Interviewer: The target is an Asp/Glu/hydantoin racemase from Hyphomicrobiales, possibly just one domain of it: MAKAAVEHGHRIGVLATLSTTLVPTVDLLRRQACDAGKDVAIDHELIEGAFQLLAGGDIEAHDAQIRQVLEELSQKVDVVVLAQASMARAVSGTAHRVPVLTSPVLGVENVKRRLEQR

The starting design is a 66-residue minibinder: SDEEIDFIYQILDMVQEAESVQEIVDFIRSKKKSFVKLVIVDEDTAVVTVGKYALEITPGNVYFDN

The predicted pose of the binder on its target:
Amino acid sequence: MAKAAVEHGHRIGVLATLSTTLVPTVDLLRRQACDAGKDVAIDHELIEGAFQLLAGGDIEAHDAQIRQVLEELSQKVDVVVLAQASMARAVSGTAHRVPVLTSPVLGVENVKRRLEQR
Amino acid sequence: SDEEIDFIYQILDMVQEAESVQEIVDFIRSKKKSFVKLVIVDEDTAVVTVGKYALEITPGNVYFDN
Repeated sequence: MAKAAVEHGHRIGVLATLSTTLVPTVDLLRRQACDAGKDVAIDHELIEGAFQLLAGGDIEAHDAQIRQVLEELSQKVDVVVLAQASMARAVSGTAHRVPVLTSPVLGVENVKRRLEQR
Repeated sequence: SDEEIDFIYQILDMVQEAESVQEIVDFIRSKKKSFVKLVIVDEDTAVVTVGKYALEITPGNVYFDN
């Protein structure tokens, strides 16, 4: 995912509904760009409220919000990376202005770390 | 609560060991914890709320809102 995103263009958009996925995804992309010797601009966005919609069972409202933000971001970047599998499902089978890539970062260790810090 | 945190650790173990999201869902339902709410999104995605914590579960992976 990250290698492909860096290969697709110089402006990379990152969408997440959780800060716990946004930060690691951006970090991964920055590392991949560094390894490739490529300067990239990362435009990231946390879609606040969307995860709470999904957790409450409002799946269609969640999906609609993701599609709207994706469309807006796709106008400003060369490629969009979705940080979570639930977001990829929301946009599956739709046409987009730019490539939309997904490969969620493994989060089990991140959850364990956050629980230890409570 | 400590019971809520302990159950989250059990879920994390299931996420790493289970072959499907349904297996994880079945585990959660079987424990019948009063502090747990489960939303089934599709065959590959569920969201479980444990007390004030919410977890997005996918095959082999999990994220949470704190």

What is the site like?

Designer: On one side, target residues V108, V111, K112, L115 and R118 meet the binder's first helix. On the other, target F51, L54, A55, Q84, S86 and R89 meet its first three strands. The binder's fourth strand hydrogen-bonds to target T20, V105 and G107. All structures and binding effects here are computed, and none has been tested experimentally.

Interviewer: Each mutant is made from, and compared with, the incumbent, the best design so far. Tell me if V41→R compromises binding.

Designer: Yes, predicted binding is compromised. Binder V41, in the first strand, rests against target L54, I59 and R89. The mutant has no reliable placement, plausibly because arginine brings positive charge into a largely hydrophobic patch beside R89.

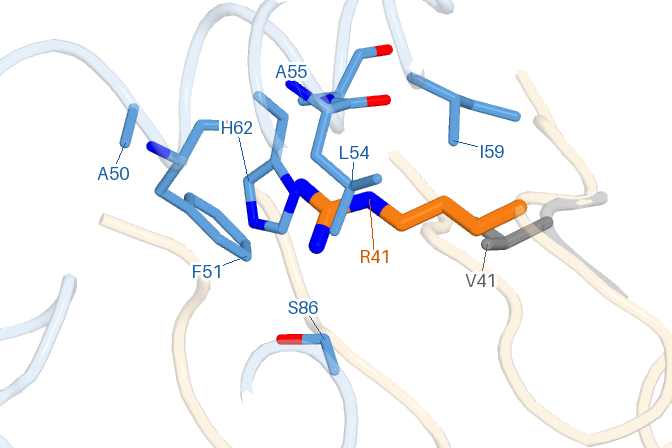
V41→R, overlaid on the earlier pose, with the old side chain gray, the new one orange and target residues, including L54 and I59, blue. Dashes in these pictures mark polar contacts in a single prediction; only those that persist from model to model count as bonds in the text.

Interviewer: What's the verdict on D2→G/V47→A/D65→E?

Designer: Unfavourable, with weaker predicted binding. In the incumbent, helical D2 forms a salt bridge with target R118, second-strand V47 covers target L54 and A55, and tail residue D65 touches target L18, F51 and Q52. Removing charge and hydrophobic bulk could hurt, but the mutant's pose is uncertain and no replacement is isolated.

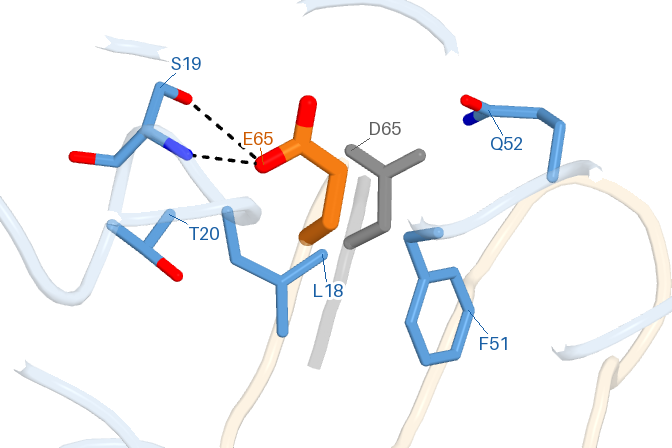
D65→E beside target L18, F51 and Q52.

Interviewer: Does Q16→F/V41→F/E56→Q render the binder less effective?

Designer: Yes, less effective in the prediction, with no dependable pose. Aromatic rings may crowd target V108 beside the binder's helical Q16, or the patch around binder V41. Neutralizing third-strand E56 may also weaken its hydrogen bonds to target Q84 and S86.

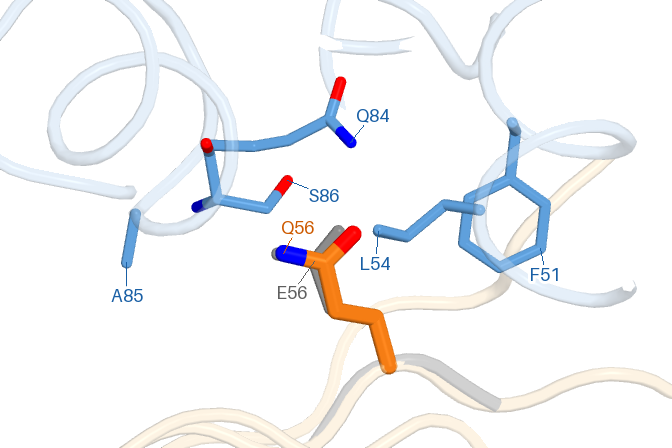
E56→Q, overlaid on the earlier pose, near target F51, Q84 and S86.

Interviewer: True or false: I8→R/A54→V would boost affinity.

Designer: False; predicted affinity stays about level, so the incumbent stands. Helical I8 lies against target L115, which arginine only grazes, while third-strand position 54 keeps touching target F51. A new salt bridge from binder D13 to target K112 may offset lost contacts with target R118.

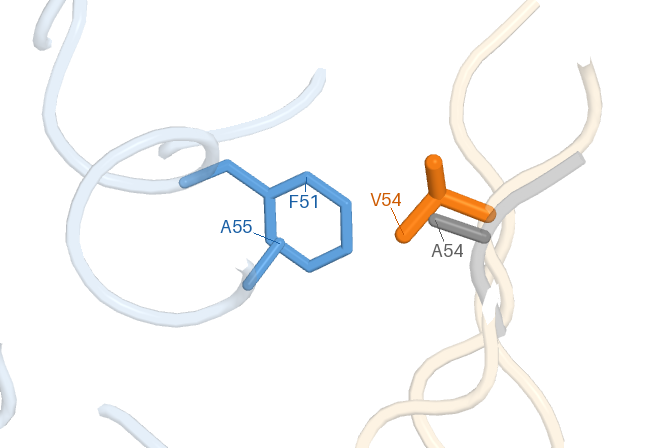
A54→V beside target F51 and A55.

Interviewer: Tell me if I8→V/L12→V/D42→W compromises binding.

Designer: No, modelled binding is about the same. The shorter helix side chains lose target L115 and V111. In the first strand, tryptophan gives up the salt bridge to target R89 but lies against A88 and R89, perhaps compensating. Nothing carries forward.

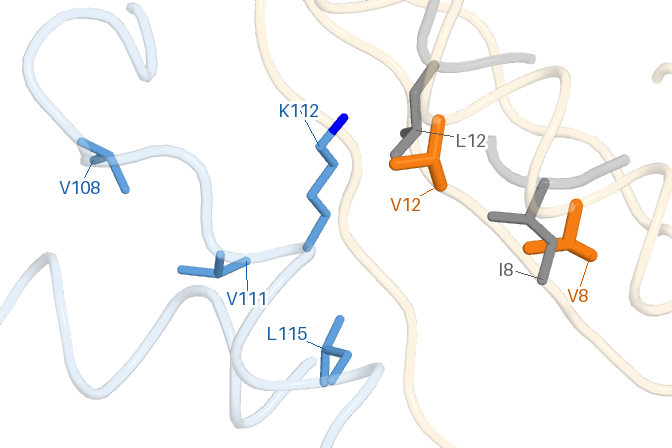
L12→V and I8→V facing target V111, K112 and L115.

Interviewer: What's the verdict on V41→M/Y53→A/Y63→F?

Designer: Unfavourable: computed binding weakens, and the placement is unreliable. Fourth-strand Y63 sits among target T21, P104, V105 and G107 and hydrogen-bonds to the V105 backbone, so its hydroxyl may matter. But methionine might also fit poorly at binder position 41, and alanine removes a third-strand ring that skims target L115 and R118.

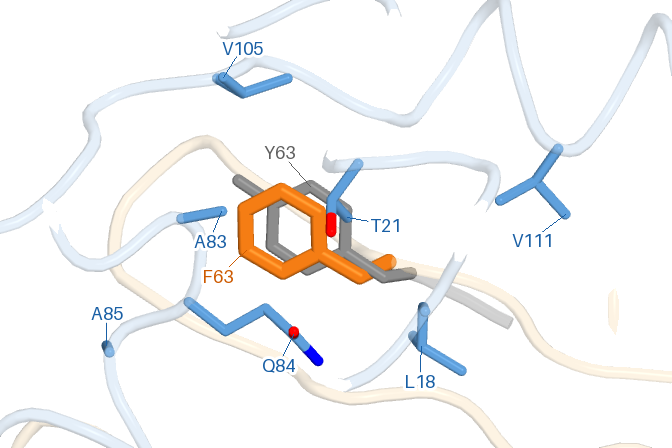
Y63→F near target T21, Q84 and V105.

Interviewer: Does F64→I make the binder less effective?

Designer: No, it is predicted to be far more effective, and becomes the incumbent. Both versions of this fourth-strand residue hydrogen-bond through their backbone to target T20 and contact target V111 and R114. Binder V62 now reaches V111 too. The smaller, branched side chain may let the strand settle better, though the contacts change little for so large a gain.

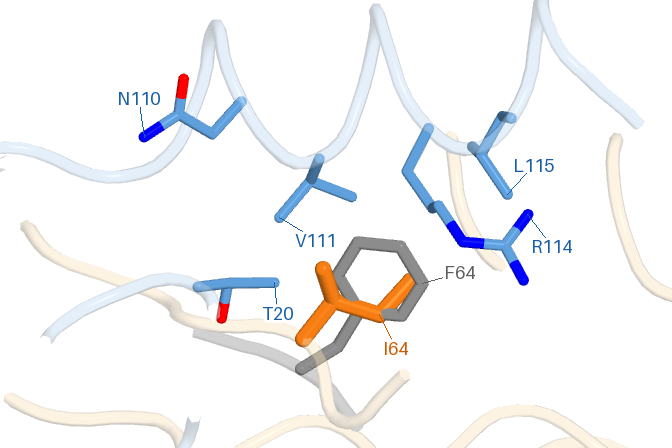
F64→I beside target T20, V111 and R114.

Interviewer: True or false: Q16→W/V39→E/V41→L would raise affinity.

Designer: False; predicted affinity falls sharply, leaving no trustworthy pose. Tryptophan may be too bulky against target V108, and glutamate puts charge where first-strand V39 touches target G57. Every mutant enlarging binder V41 has fared worse, suggesting limited room, though only arginine is tested alone.

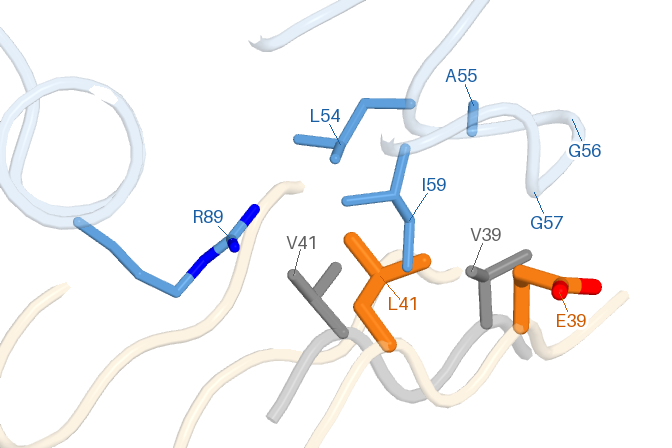
V41→L and V39→E near target L54, G57, I59 and R89.

Interviewer: Tell me if I5→D/T58→D compromises binding.

Designer: It doesn't; it strengthens predicted binding, and both replacements carry forward. Neither old residue has a stable target contact in the incumbent. Now helical D5 forms a salt bridge with target R118, and third-strand D58 rests on target A85. Binder Y53 also gains a hydrogen bond to R118. Pairing with that arginine is a plausible reason, but the two replacements can't be separated.

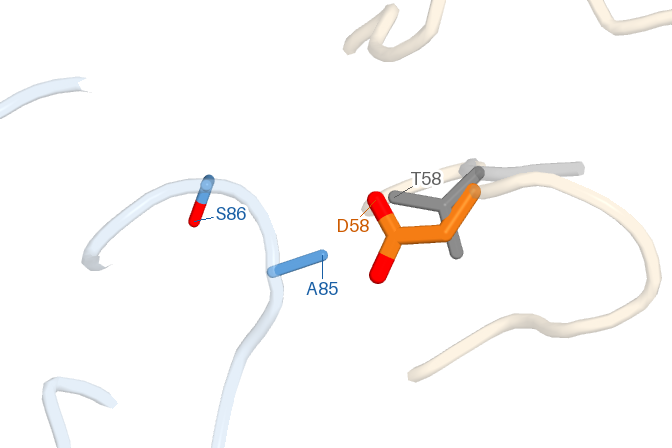
T58→D beside target A85 and S86.

Interviewer: What's the verdict on L12→Y/I64→L?

Designer: Unfavourable, with much weaker modelled binding. Binder L12 nestles among target V108, V111 and K112, whereas tyrosine holds none of them. Leucine at binder position 64 keeps the backbone bond to target T20 but loses V111 and R114. Shape seems to matter on this surface as well as hydrophobicity.

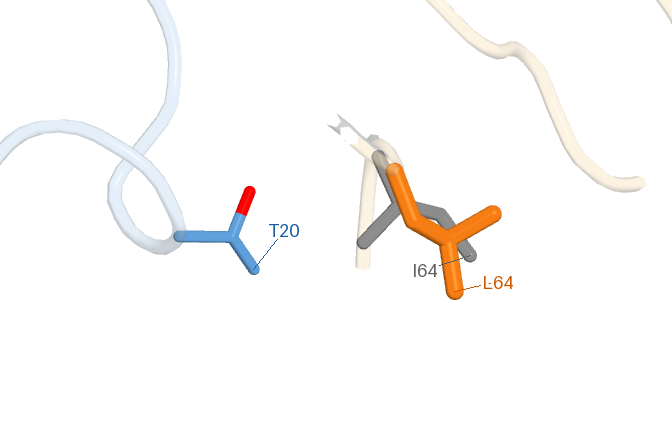
I64→L near target T20, with the old binder overlaid on the new pose.

Interviewer: Does L12→I/Q22→R/Y53→H render the binder less effective?

Designer: No, more effective by prediction, so this is the new incumbent. Isoleucine keeps leucine's partners, and histidine retains the hydrogen bond to target R118 while giving up target L115. Position 22, in the binder's second helix, has no lasting contact either way. In the tail, binder N66 gains hydrogen bonds to target S19 as D65 lets go of target L18 and Q52. Which replacement helps is unclear.

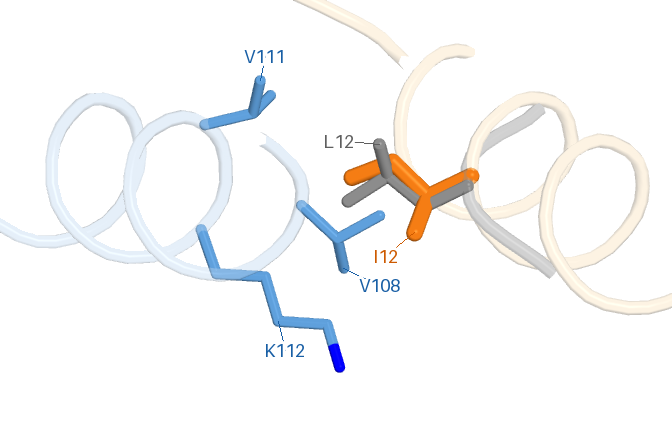
L12→I facing target V108, V111 and K112.

Interviewer: True or false: K32→E/N66→S would boost affinity.

Designer: False; computed affinity drops steeply. The binder's last residue, N66, hydrogen-bonds to target S19 and, through its own backbone, to target R114. Serine keeps neither link here. The binder shifts, and its first helix loses contacts with target V111 and L115. Binder loop position 32 has no steady partner before or after, so any effect of its charge reversal is probably indirect.

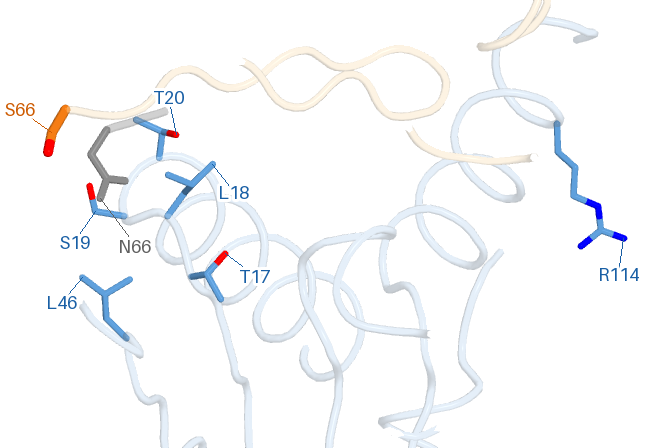
N66→S near target S19, T20 and R114.

Interviewer: Tell me if S1→G/N66→S compromises binding.

Designer: Yes, predicted binding is badly compromised. The binder's first residue only brushes target R118, so glycine has little contact to lose. Serine again lacks the bonds to target S19 and scarcely reaches R114, while the first strand's contacts rearrange. A loosened tail may contribute.

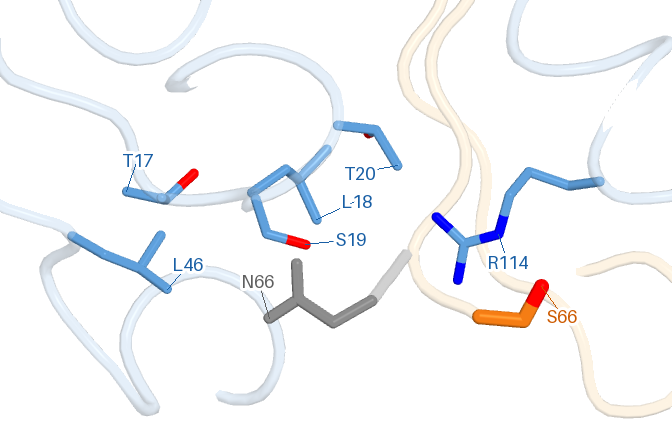
N66→S with target L18, S19 and R114.

Interviewer: What's the verdict on M14→K?

Designer: Neutral. Modelled binding is about unchanged, and the incumbent stays. Neither methionine nor lysine at this first-helix position holds on to the target, which probably explains the tolerance. Binder D58 loses its contact with target A85 at no evident cost.

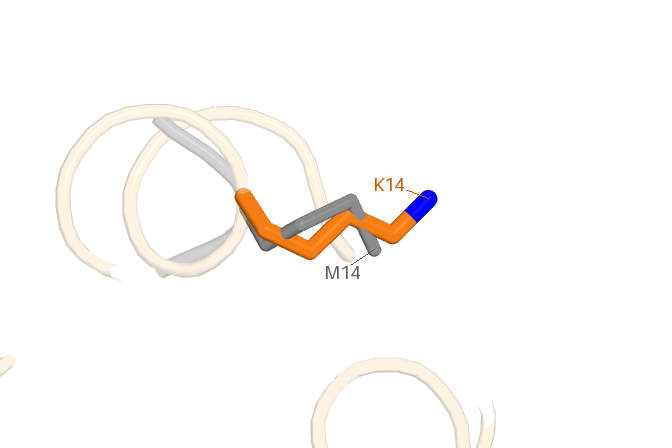
M14→K, with no target residue near enough to draw.

Interviewer: Does S1→G/K32→E/N66→S make the binder less effective?

Designer: Yes, it is expected to be less effective. None of the new residues keeps a target contact, so the bonds from binder position 66 to target S19 and R114 are gone. As with K32→E/N66→S, the pose shifts and the helix loses packing against target V111 and L115, which may explain the decline.

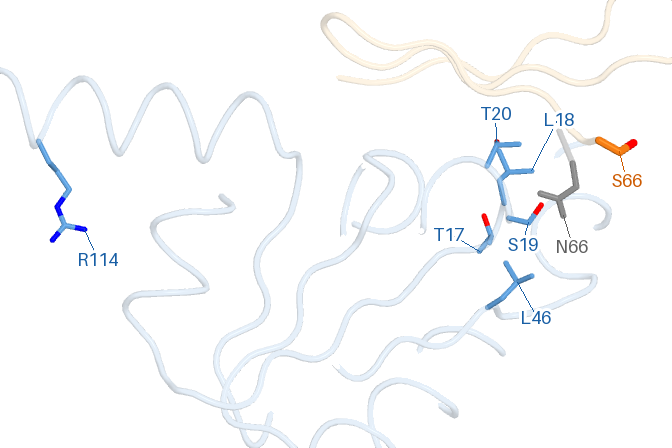
N66→S alongside target T17, S19 and R114.

Interviewer: True or false: A54→E/L55→Y would increase affinity.

Designer: False; predicted affinity goes far down, with no convincing placement. In the third strand, binder A54 lies against target F51, and binder L55 grazes target F51 and V111. Valine is tolerated at position 54 in an earlier mutant, so charge against the aromatic ring is one suspect and tyrosine's bulk another.

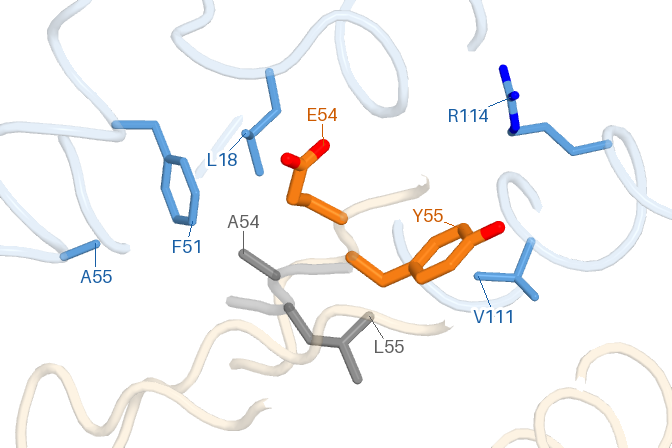
A54→E and L55→Y near target F51, A55 and V111.

Interviewer: Tell me if T49→A/D58→Y compromises binding.

Designer: Yes, severely in the prediction, and the pose is uncertain. Second-strand T49 hardly reaches target A55, while binder D58 sits against target A85. Tyrosine may be too large there, or alanine may support the strand less well than threonine.

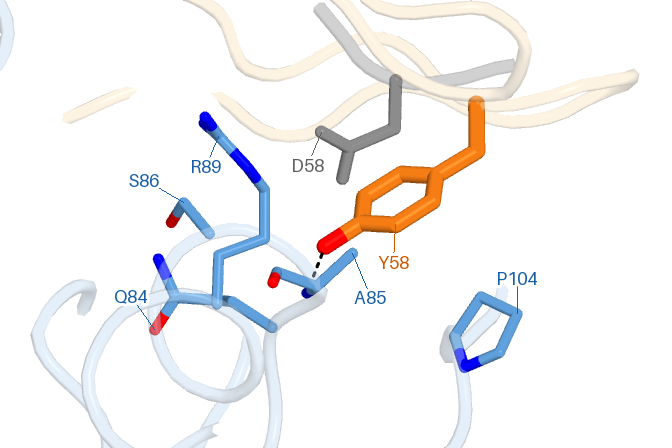
D58→Y near target Q84, A85 and S86.

Interviewer: What's the verdict on D42→E/N66→Q?

Designer: Unfavourable, with far weaker computed binding. Each side chain grows by one carbon. Glutamate keeps the salt bridge to target R89, and glutamine keeps the backbone bond to target R114 but loses S19. Binder V39 and V41 also lose target G57 and L54, respectively. The extra length may disturb the fit despite the similar chemistry.

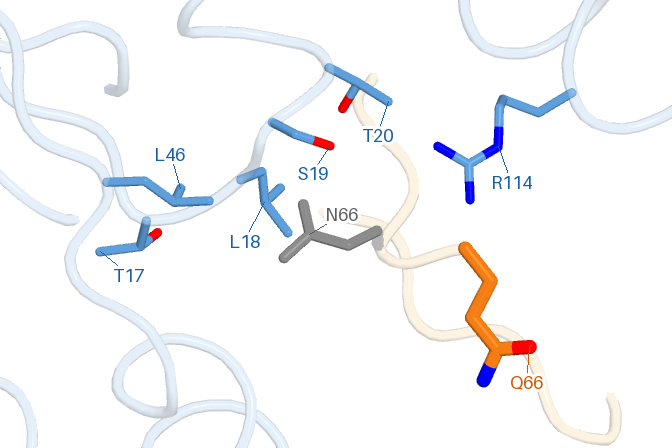
N66→Q near target S19, T20 and R114.

Interviewer: Does M14→K/N66→S render the binder less effective?

Designer: No, it is predicted to be more effective, and becomes the incumbent. Lysine still has no stable target contact. Serine loses target S19 but keeps the backbone bond to R114, unlike the earlier serine mutants. So the S19 bonds appear dispensable, yet the R114 bond can't be sufficient, since the glutamine mutant has it too. With M14→K neutral alone, serine's effect seems to depend on its companions, and the contacts don't explain the gain.

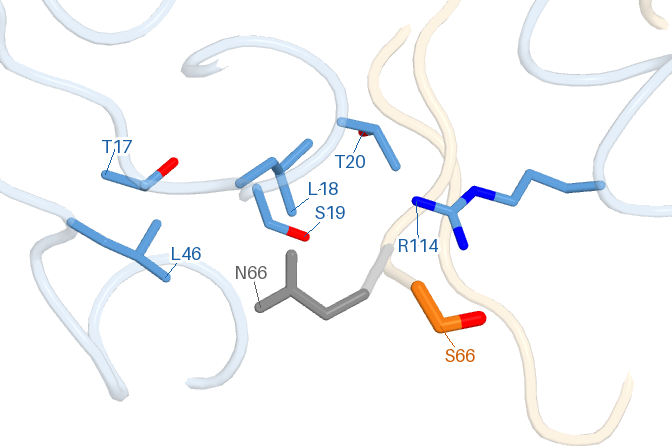
N66→S beside target S19 and R114.

Interviewer: Which design is best overall?

Designer: That one, carrying I5→D/L12→I/M14→K/Q22→R/Y53→H/T58→D/F64→I/N66→S. Its predicted binding is far better than the start's, and its interface is modelled with confidence: SDEEDDFIYQIIDKVQEAESVREIVDFIRSKKKSFVKLVIVDEDTAVVTVGKHALEIDPGNVYIDS

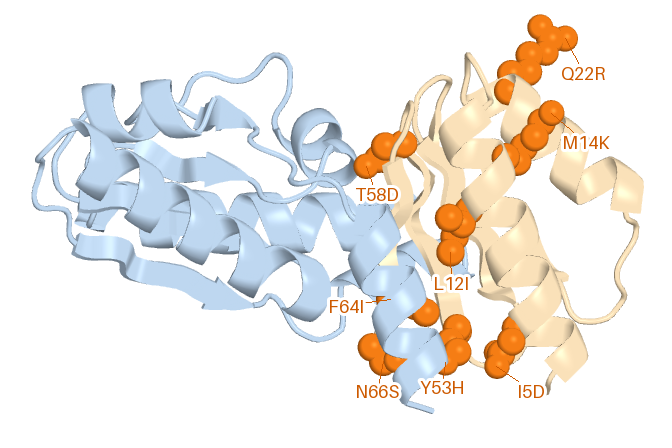
The final complex, with the target pale blue, the binder pale orange and side chains that differ from the start as orange spheres.

Interviewer: So what does this target want from a binder?

Designer: The predictions favor compact, branched hydrophobic side chains: binder I12, V62 and I64 around target V111, and binder V41 and V47 against target L54. Isoleucine at 64 has the clearest support, being tested alone. Around these they favor polar partners, with binder D5 and H53 at target R118, binder D42 at target R89, and binder E56 at target Q84 and S86. The best design also keeps the fourth strand's hydrogen bonds to target T20, V105 and G107, and the tail's backbone bond to target R114.

They disfavor arginine at binder position 41. Less certainly, because the replacements come in groups, they disfavor extra bulk there, aromatic rings at binder positions 12, 16, 55 and 58, and negative charge at 39 and 54. Changes at the binder's last residue need judging in combination, since the same serine appears in both better and much worse predicted binders.